# An antibody Fv against the RNA-binding domain of ribonuclease 3

One lysine stood out at this site, on a strand of the DRBM domain of ribonuclease 3 from Pseudothermotoga lettingae, where the third CDR loops of both antibody chains converged. Nothing was assayed: every structure and every effect on binding was a model's prediction.

Target: DYKTSLQEITQARYRKLPEYVLVNEKGPSHMKKFTVELRLSGKLIAVGEGPSIKEAEKEAARRAIEKLKG

Starting Fv: VH: EVQLVESGGGLVQPGRSLRLSCTASGFTFSKYAMSWVRQAPGKGLEWVAEINKKDYNGHTEYAESVKGRFTISRDDSKSIVYLQMNSLRTEDTALYYCTREPRHFILDNLVAANAMDVWGKGTTVTVSS VL: DIQMTQSPSSVSASVGDRVTITCRASQSNIIDLNWYQQKPGKAPKLLIYAESYLASGVPSRFSGSGSGTDFTLTISSLQPEDFASYFCQQDDVDTYTFGGGTKVEME

Predicted structure:
């Protein structure tokens, strides 16, 4: 689970917890696209999109792990 | 018009204190993080300190070279950010810039904007005997 | 702290030249890499954010690229107003670090 893995990384390195913020949703109700920002203490780390808030959060976490691992 | 105006610089002796102010206008101050960046004469840029927006309890971070001596603070009701500089040293001599940080997602690009998008003109601090 | 090694420290160039400036981060876990332009006697101005995105009003002759530890600013055809100093700046979770700067001078 990308969200759990990210939390372990950010807690170990920075002693900070990921924050997920829904910032946009668009499209017809059966084809909604959600955009979520992932932040650490207000610093924007990554953005994810998906067909649900949960999926957008997972994608944001996946992208954050990529940045933090290089 | 978005503006940052620094003040409070001057000539001081080593070991003394000085307080810089940065007055912001033309934007919603409380929605932005703020930083101080300095530039010694003929040298490059050095980040000094940042203070986050109130939503994050005004979290602060400092460059190692100033920790324990400098304190950044903000007064959102006046749209001012401060830098209290104690125990000044000659190596603190520099032009001090106030900067703004958006810290928001830019939807058109789907990327983070943590850069320093607005800079003041700076205020000069000279520390010498 | 992540260190940024910027090169060259200076370059002499003529109007119309292609100019390339590089920055290398000491670690690959940076969040963003930004570029600033500073003309003599003026405050820095944001040029490129997040490696490759142009700030508002920046001409398309400027471009940024790179990932991991190696980043590049390119000016495709130097103009008279581009003679200035350029700084990269890494952004990690806790701190910011600037490169040492590159001065672009008229030959």
């Amino acid at each position: 689970d990308y969200k759990t893995s990210l939390q372990e990384i950010t807690q170990a390195r920075y002693r900070k917890l990921p924050e997920y913020v829904l910032v946009n949703e668009k499209g017809p109700s059966h084809m909604k696209k959600f955009t979520v920002e992932l932040r650490l203490s207000g610093k924007l780390i990554a953005v994810g999109e998906g067909p649900s808030i949960k999926e957008a959060e997972k994608e944001a976490a996946r992208r954050a792990i990529e940045k933090l691992k290089g | 018009e978005v503006q940052l105006v620094e003040s409070g610089g001057g000539l001081v002796q080593p070991g003394r204190s000085l307080r810089l102010s940065c007055t912001a206008s033309g934007f919603t101050f409380s929605k932005y993080a703020m930083s101080w960046v300095r530039q010694a004469p003929g040298k490059g840029l050095e980040w000094v300190a940042e203070i986050n927006k109130k939503d994050y309890n005004g979290h602060t971070e400092y460059a190692e070279s100033v920790k324990g001596r400098f304190t950044i603070s903000r007064d959102d009701s006046k749209s001012i950010v401060y830098l209290q500089m104690n125990s000044l040293r000659t190596e603190d001599t520099a032009l001090y810039y106030c900067t703004r940080e958006p810290r928001h997602f830019i939807l058109d690009n789907l990327v983070a904007a943590n850069a320093m998008d607005v800079w003041g003109k700076g205020t000069t601090v000279t520390v010498s005997s | 702290d992540i260190q940024m090694t910027q090169s060259p420290s200076s370059v002499s160039a003529s109007v119309g030249d292609r100019v390339t400036i590089t920055c290398r981060a000491s670690q690959s876990n940076i969040i963003d890499l930004n570029w600033y332009q500073q003309k003599p006697g003026k405050a820095p101005k944001l040029l490129i954010y997040a490696e490759s995105y142009l700030a508002s009003g920046v001409p398309s002759r400027f471009s940024g690229s790179g990932s991991g530890t190696d980043f590049t600013l390119t000016i495709s055809s130097l103009q008279p107003e581009d003679f200035a100093s350029y700084f990269c700046q890494q952004d990690d979770v806790d701190t910011y670090t600037f490169g040492g700067g590159t001065k672009v001078e008229m030959e």

Numbering is sequential along each chain. Antibody residues are marked heavy or light, and unmarked residues belong to the target.

The lysine was K43. It formed a salt bridge with light D91 and lay against light Y96, heavy N114 and the similarly charged heavy R103. Heavy F105 covered V23, T35, E37 and V47, while light D94 paired with K16. This design was the first lead.

## K43 and its surroundings

With light Y96F in place, the binder was predicted to match the current lead. Losing the hydroxyl left the ring only grazing K43, which suggested that this contact contributed little in the starting pose.

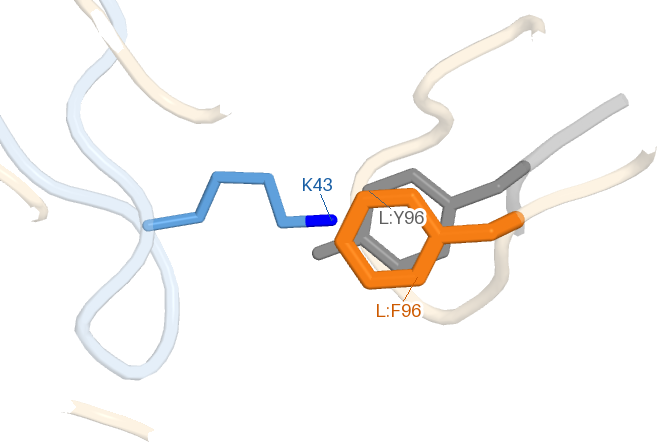
Light Y96F beside K43, with the old side chain gray, the new one orange and the target blue. These views use one predicted model apiece and draw its polar contacts as dashes; the discussion ignores those that don't recur across predictions.

For heavy Y56I + heavy F105W, expected binding was on par with the current lead's. The isoleucine gave up the tyrosine's hydrogen bond to E19 and rested against R39 and G42. The tryptophan kept V23 and V47 but left T35 and E37, so the larger ring bought no wider coverage.

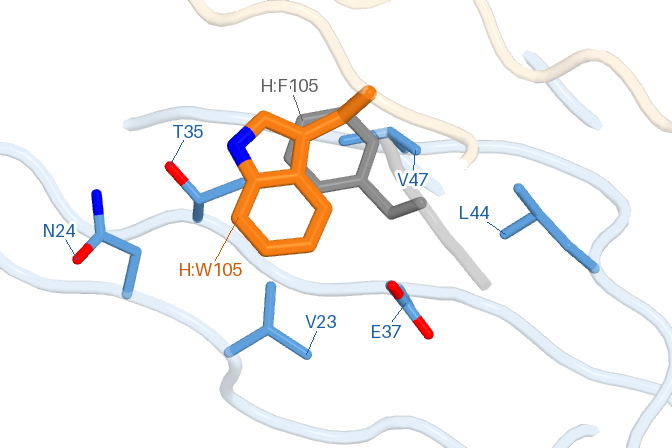
Heavy F105W with V23, T35, E37 and V47.

Heavy L107I + light N29W seemed not to matter for predicted binding. Heavy L107 had only brushed N24, and isoleucine found no lasting partner. The tryptophan kept the contact with L68 and added R13, to no net benefit.

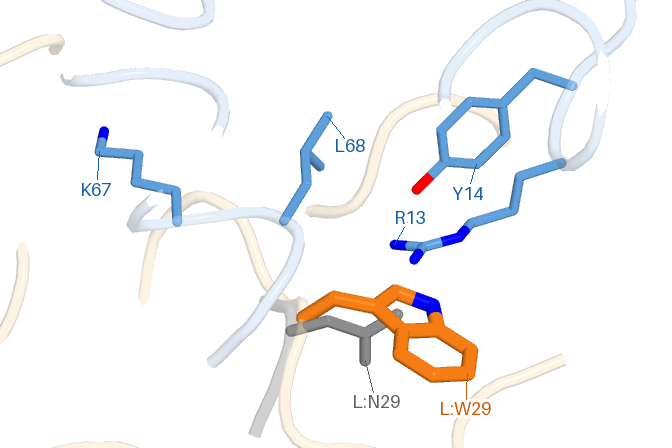
Light N29W with R13, Y14, K67 and L68.

Carrying heavy Y56R + light V93L, the Fv came out level with the current lead in the model. Leucine retained Y14 and L40 and gained packing and a backbone hydrogen bond at K43. Arginine lost the bond to E19 and put a positive charge beside R39, so the two changes may have offset each other.

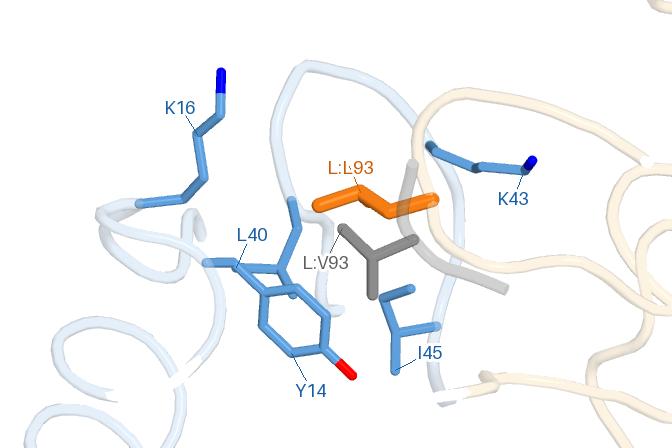
Light V93L with Y14, L40 and K43.

Binding of heavy L110H + light V93W was also expected to be about unchanged. The pose shifted: where leucine had touched E49, histidine lay on R63 and made a main-chain hydrogen bond with V47. Tryptophan left Y14 for K16 and I45, keeping L40. The starting design remained the current lead.

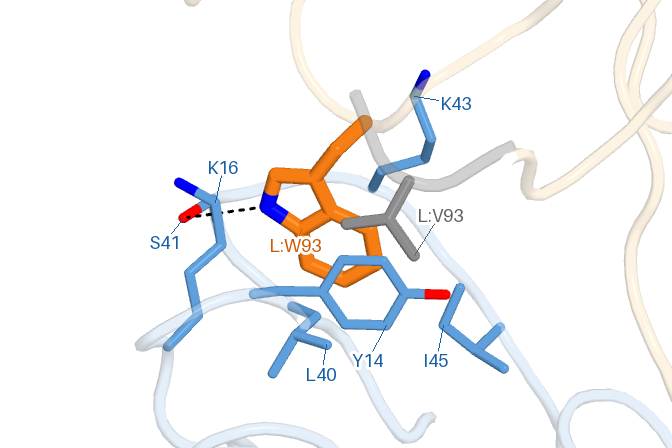
Light V93W with Y14, K16, L40 and I45.

## Heavy CDR3, the V47 strand and the R63 helix

With heavy L110G + heavy V111I, the binder was predicted to outperform the current lead by a wide margin, and both changes were carried forward. In a shifted pose, glycine bonded backbone to backbone with V47, and isoleucine settled against R63, E66 and K67, where valine had made no stable contact. These charged residues have aliphatic stems that can accommodate a hydrophobic group. Heavy Y56 also moved its hydrogen bond from E19 to E37.

The previous step had made the V47 bond without a gain, so that bond alone was an unlikely explanation. Glycine's flexibility and isoleucine's packing may have worked together, but neither was tested separately.

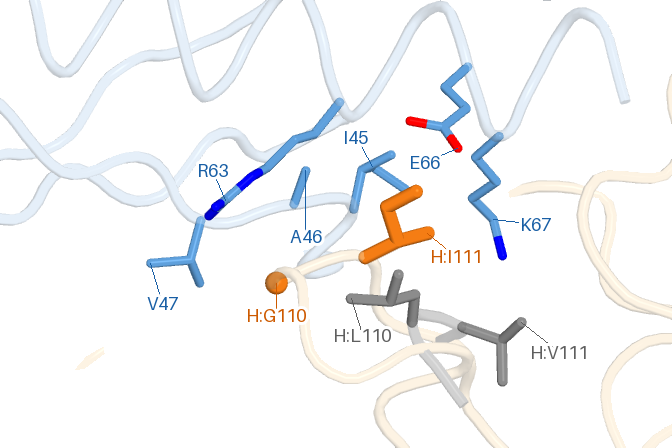
Heavy L110G + heavy V111I with V47, R63, E66 and K67, the old binder laid onto the new pose.

For heavy R103M + heavy I111Y, expected binding was weaker than the current lead's. Methionine lost most of the arginine's contact with L44. Tyrosine kept the helix contacts and even hydrogen-bonded to E66, but that did not rescue the pair; either change could have been responsible.

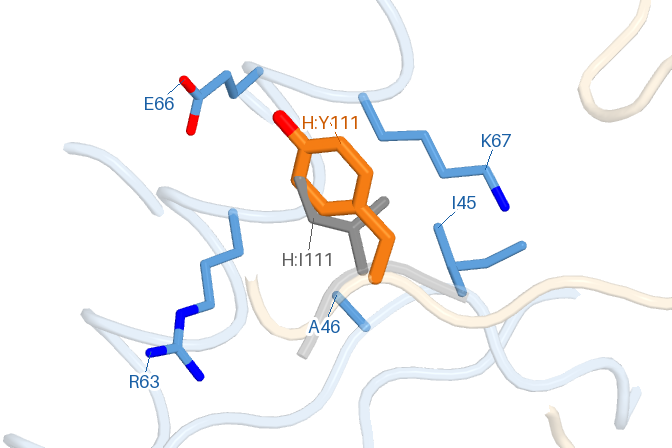
Heavy I111Y with R63, E66 and K67.

Heavy N109R appeared to make no difference to modelled binding. Its backbone hydrogen bond to R63 survived, and arginine added a salt bridge with E66. Surface ion pairs often barely repay the cost of shedding water, which may have been the case here.

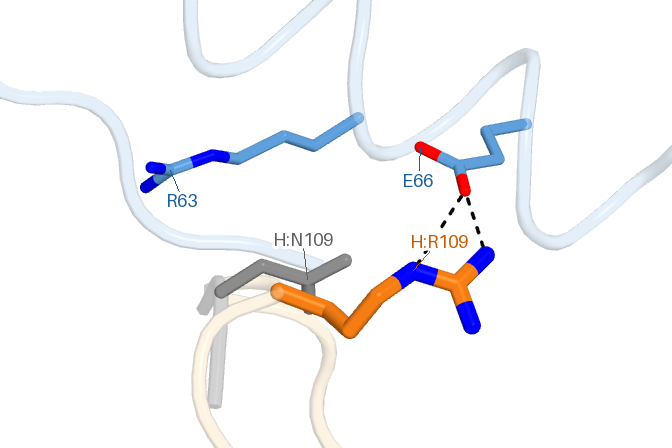
Heavy N109R with R63 and E66.

With heavy H59N + heavy I111W, the Fv roughly equalled the current lead in the prediction. Asparagine dropped the histidine's hydrogen bond to the S41 backbone, while tryptophan preserved the helix packing and bonded to the R63 backbone. There was apparently room for a large ring, but neither change was kept.

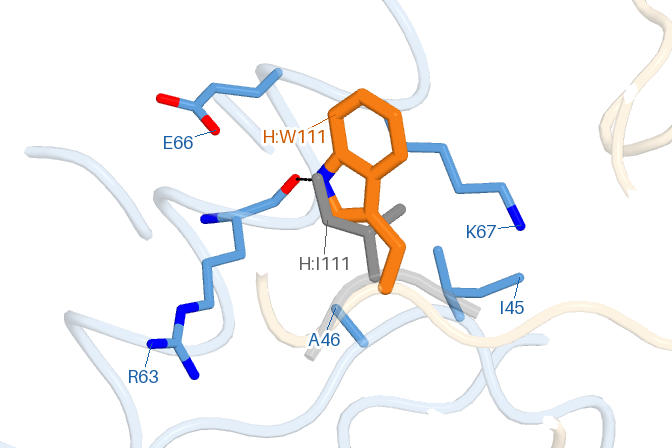
Heavy I111W with R63, E66 and K67.

The heavy L107E + heavy I111F variant was expected to bind less well than the current lead. Phenylalanine touched the same helix residues as isoleucine, and glutamate lost only a marginal contact with E66. Repulsion between the two glutamates was possible, but the contacts did not clearly explain the loss.

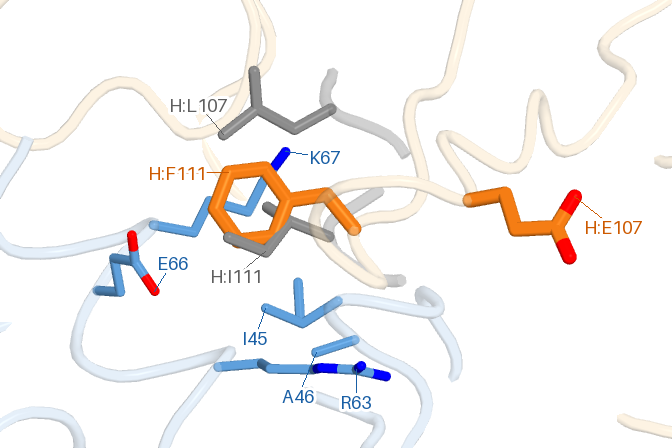
Heavy L107E + heavy I111F with R63, E66 and K67.

## The flanks at R39 and Y14

Heavy R103E seemed to help predicted binding and became part of the current lead. Glutamate kept the contact with L44 and formed a salt bridge with R39. The change stood alone, so the gain belonged to it; presumably attraction to R39 outweighed the nearness of the acidic E37.

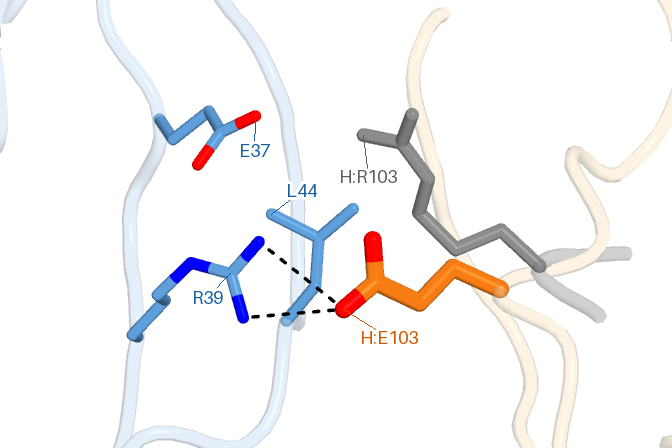
Heavy R103E with E37, R39 and L44.

With light N29I + light D32N, the binder fell behind the current lead in the model. Isoleucine lost a backbone hydrogen bond to Y14, and the neutral asparagine could not keep the aspartate's salt bridge with K67. Some heavy CDR3 packing also disappeared, and this step could not apportion the cost.

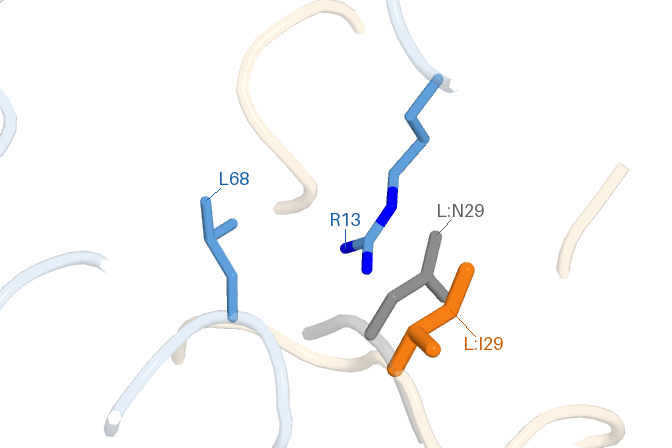
Light N29I with R13 and L68, the old binder laid onto the new pose.

For heavy K53D + heavy A113E, expected binding was far weaker than the current lead's. Both acids found salt bridges: aspartate with R39, replacing a like-charge pairing, and glutamate with K67, which alanine had scarcely reached. However, the aspartate also sat near E37, heavy E103 came off L44, and heavy F105 left both L44 and V47. Crowded negative charge and lost packing may have outweighed the new ion pairs.

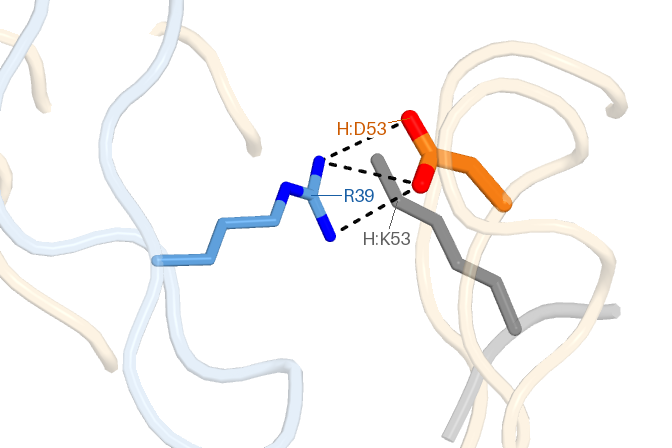
Heavy K53D with R39.

Light N29V + light D92W appeared to hurt computed binding. Valine kept the backbone bond to Y14 and reached R13, while tryptophan lay against Y14, which aspartate had only skimmed. These added contacts left the decline unexplained.

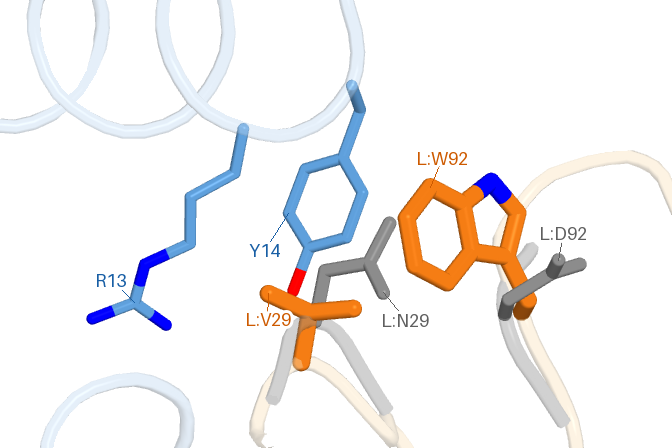
Light N29V + light D92W with R13 and Y14.

## The strand from L44 to V47, and K67

With heavy N109L + heavy A112Y, the Fv was predicted to surpass the current lead, and it took over that role. Leucine kept the backbone bond to R63 and added packing against it. Tyrosine preserved the alanine's backbone bonds to I45 and K67 while extending its coverage from L44 and I45 to A46 and V47. Heavy F105 meanwhile gave up L44 and V47.

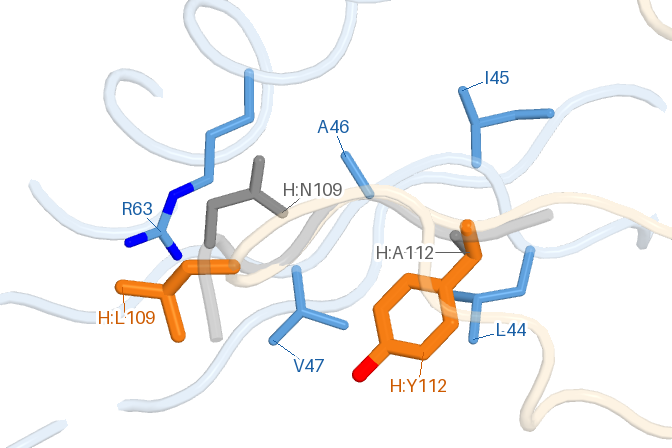
Heavy N109L + heavy A112Y with L44, I45, A46, V47 and R63.

For the reversion heavy Y112A, expected binding was weaker than the current lead's. The backbone bonds remained, but contact with A46 and V47 vanished, and heavy L107 and heavy L109 lost their packing on the helix. This isolated a contribution from the tyrosine, which probably both covered the strand and steadied the loop.

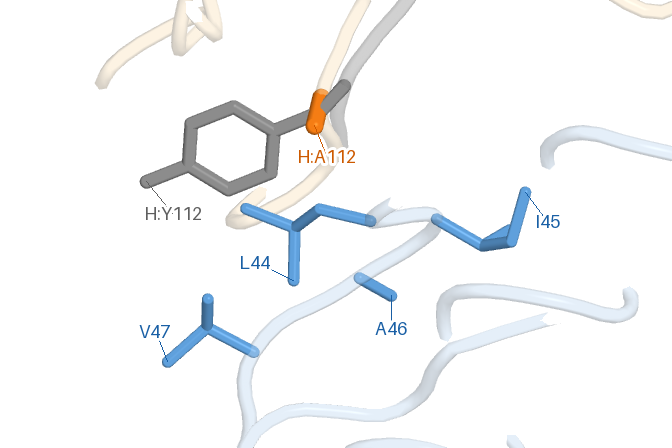
Heavy Y112A with L44, I45, A46 and V47.

Light D32N on its own seemed to harm predicted binding. Asparagine is almost the same shape as aspartate but uncharged, and the salt bridge with K67 dwindled to a glancing contact. The bridge from heavy E103 to R39 was lost too. The charge apparently mattered, perhaps partly by holding the pose, and its removal may also have explained the earlier decline with light N29I + light D32N.

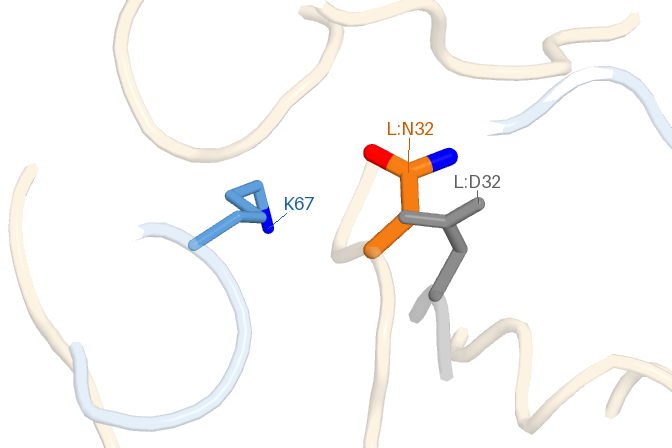
Light D32N with K67.

## The whole interface

The best design carried heavy R103E + N109L + L110G + V111I + A112Y, with the light chain unchanged. It was predicted to be far better than the start, and its interface was modelled with confidence.

Final Fv: VH: EVQLVESGGGLVQPGRSLRLSCTASGFTFSKYAMSWVRQAPGKGLEWVAEINKKDYNGHTEYAESVKGRFTISRDDSKSIVYLQMNSLRTEDTALYYCTREPEHFILDLGIYANAMDVWGKGTTVTVSS VL: DIQMTQSPSSVSASVGDRVTITCRASQSNIIDLNWYQQKPGKAPKLLIYAESYLASGVPSRFSGSGSGTDFTLTISSLQPEDFASYFCQQDDVDTYTFGGGTKVEME

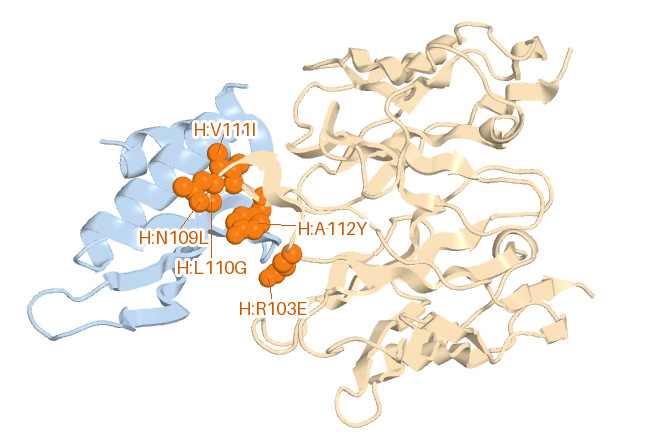
The final complex, with the target pale blue, the binder pale orange and side chains that differ from the start as orange spheres.

The predictions favored a heavy CDR3 whose backbone bonded to I45 and V47 while its side chains covered both strand and helix. That meant glycine at heavy 110 together with isoleucine at heavy 111 against R63, E66 and K67, and tyrosine at heavy 112 across L44 to V47. Leucine at heavy 109 fitted against R63, although its own contribution was never isolated.

They also favored acids at heavy 103, facing R39, and light 32, facing K67. In the final model, heavy E50 and light D91 held K43 and light D94 paired with K16, while light I31 and light V93 supplied hydrophobic contact around Y14; of these, only light V93 was varied.

The clearest things to avoid were trimming heavy 112 to alanine, neutralizing light 32, and adding acids at heavy 53 and heavy 113 together. Variants with aromatic rings at heavy 111 or bulkier light-chain residues brought no predicted gain, and an extra salt bridge was no guarantee of one.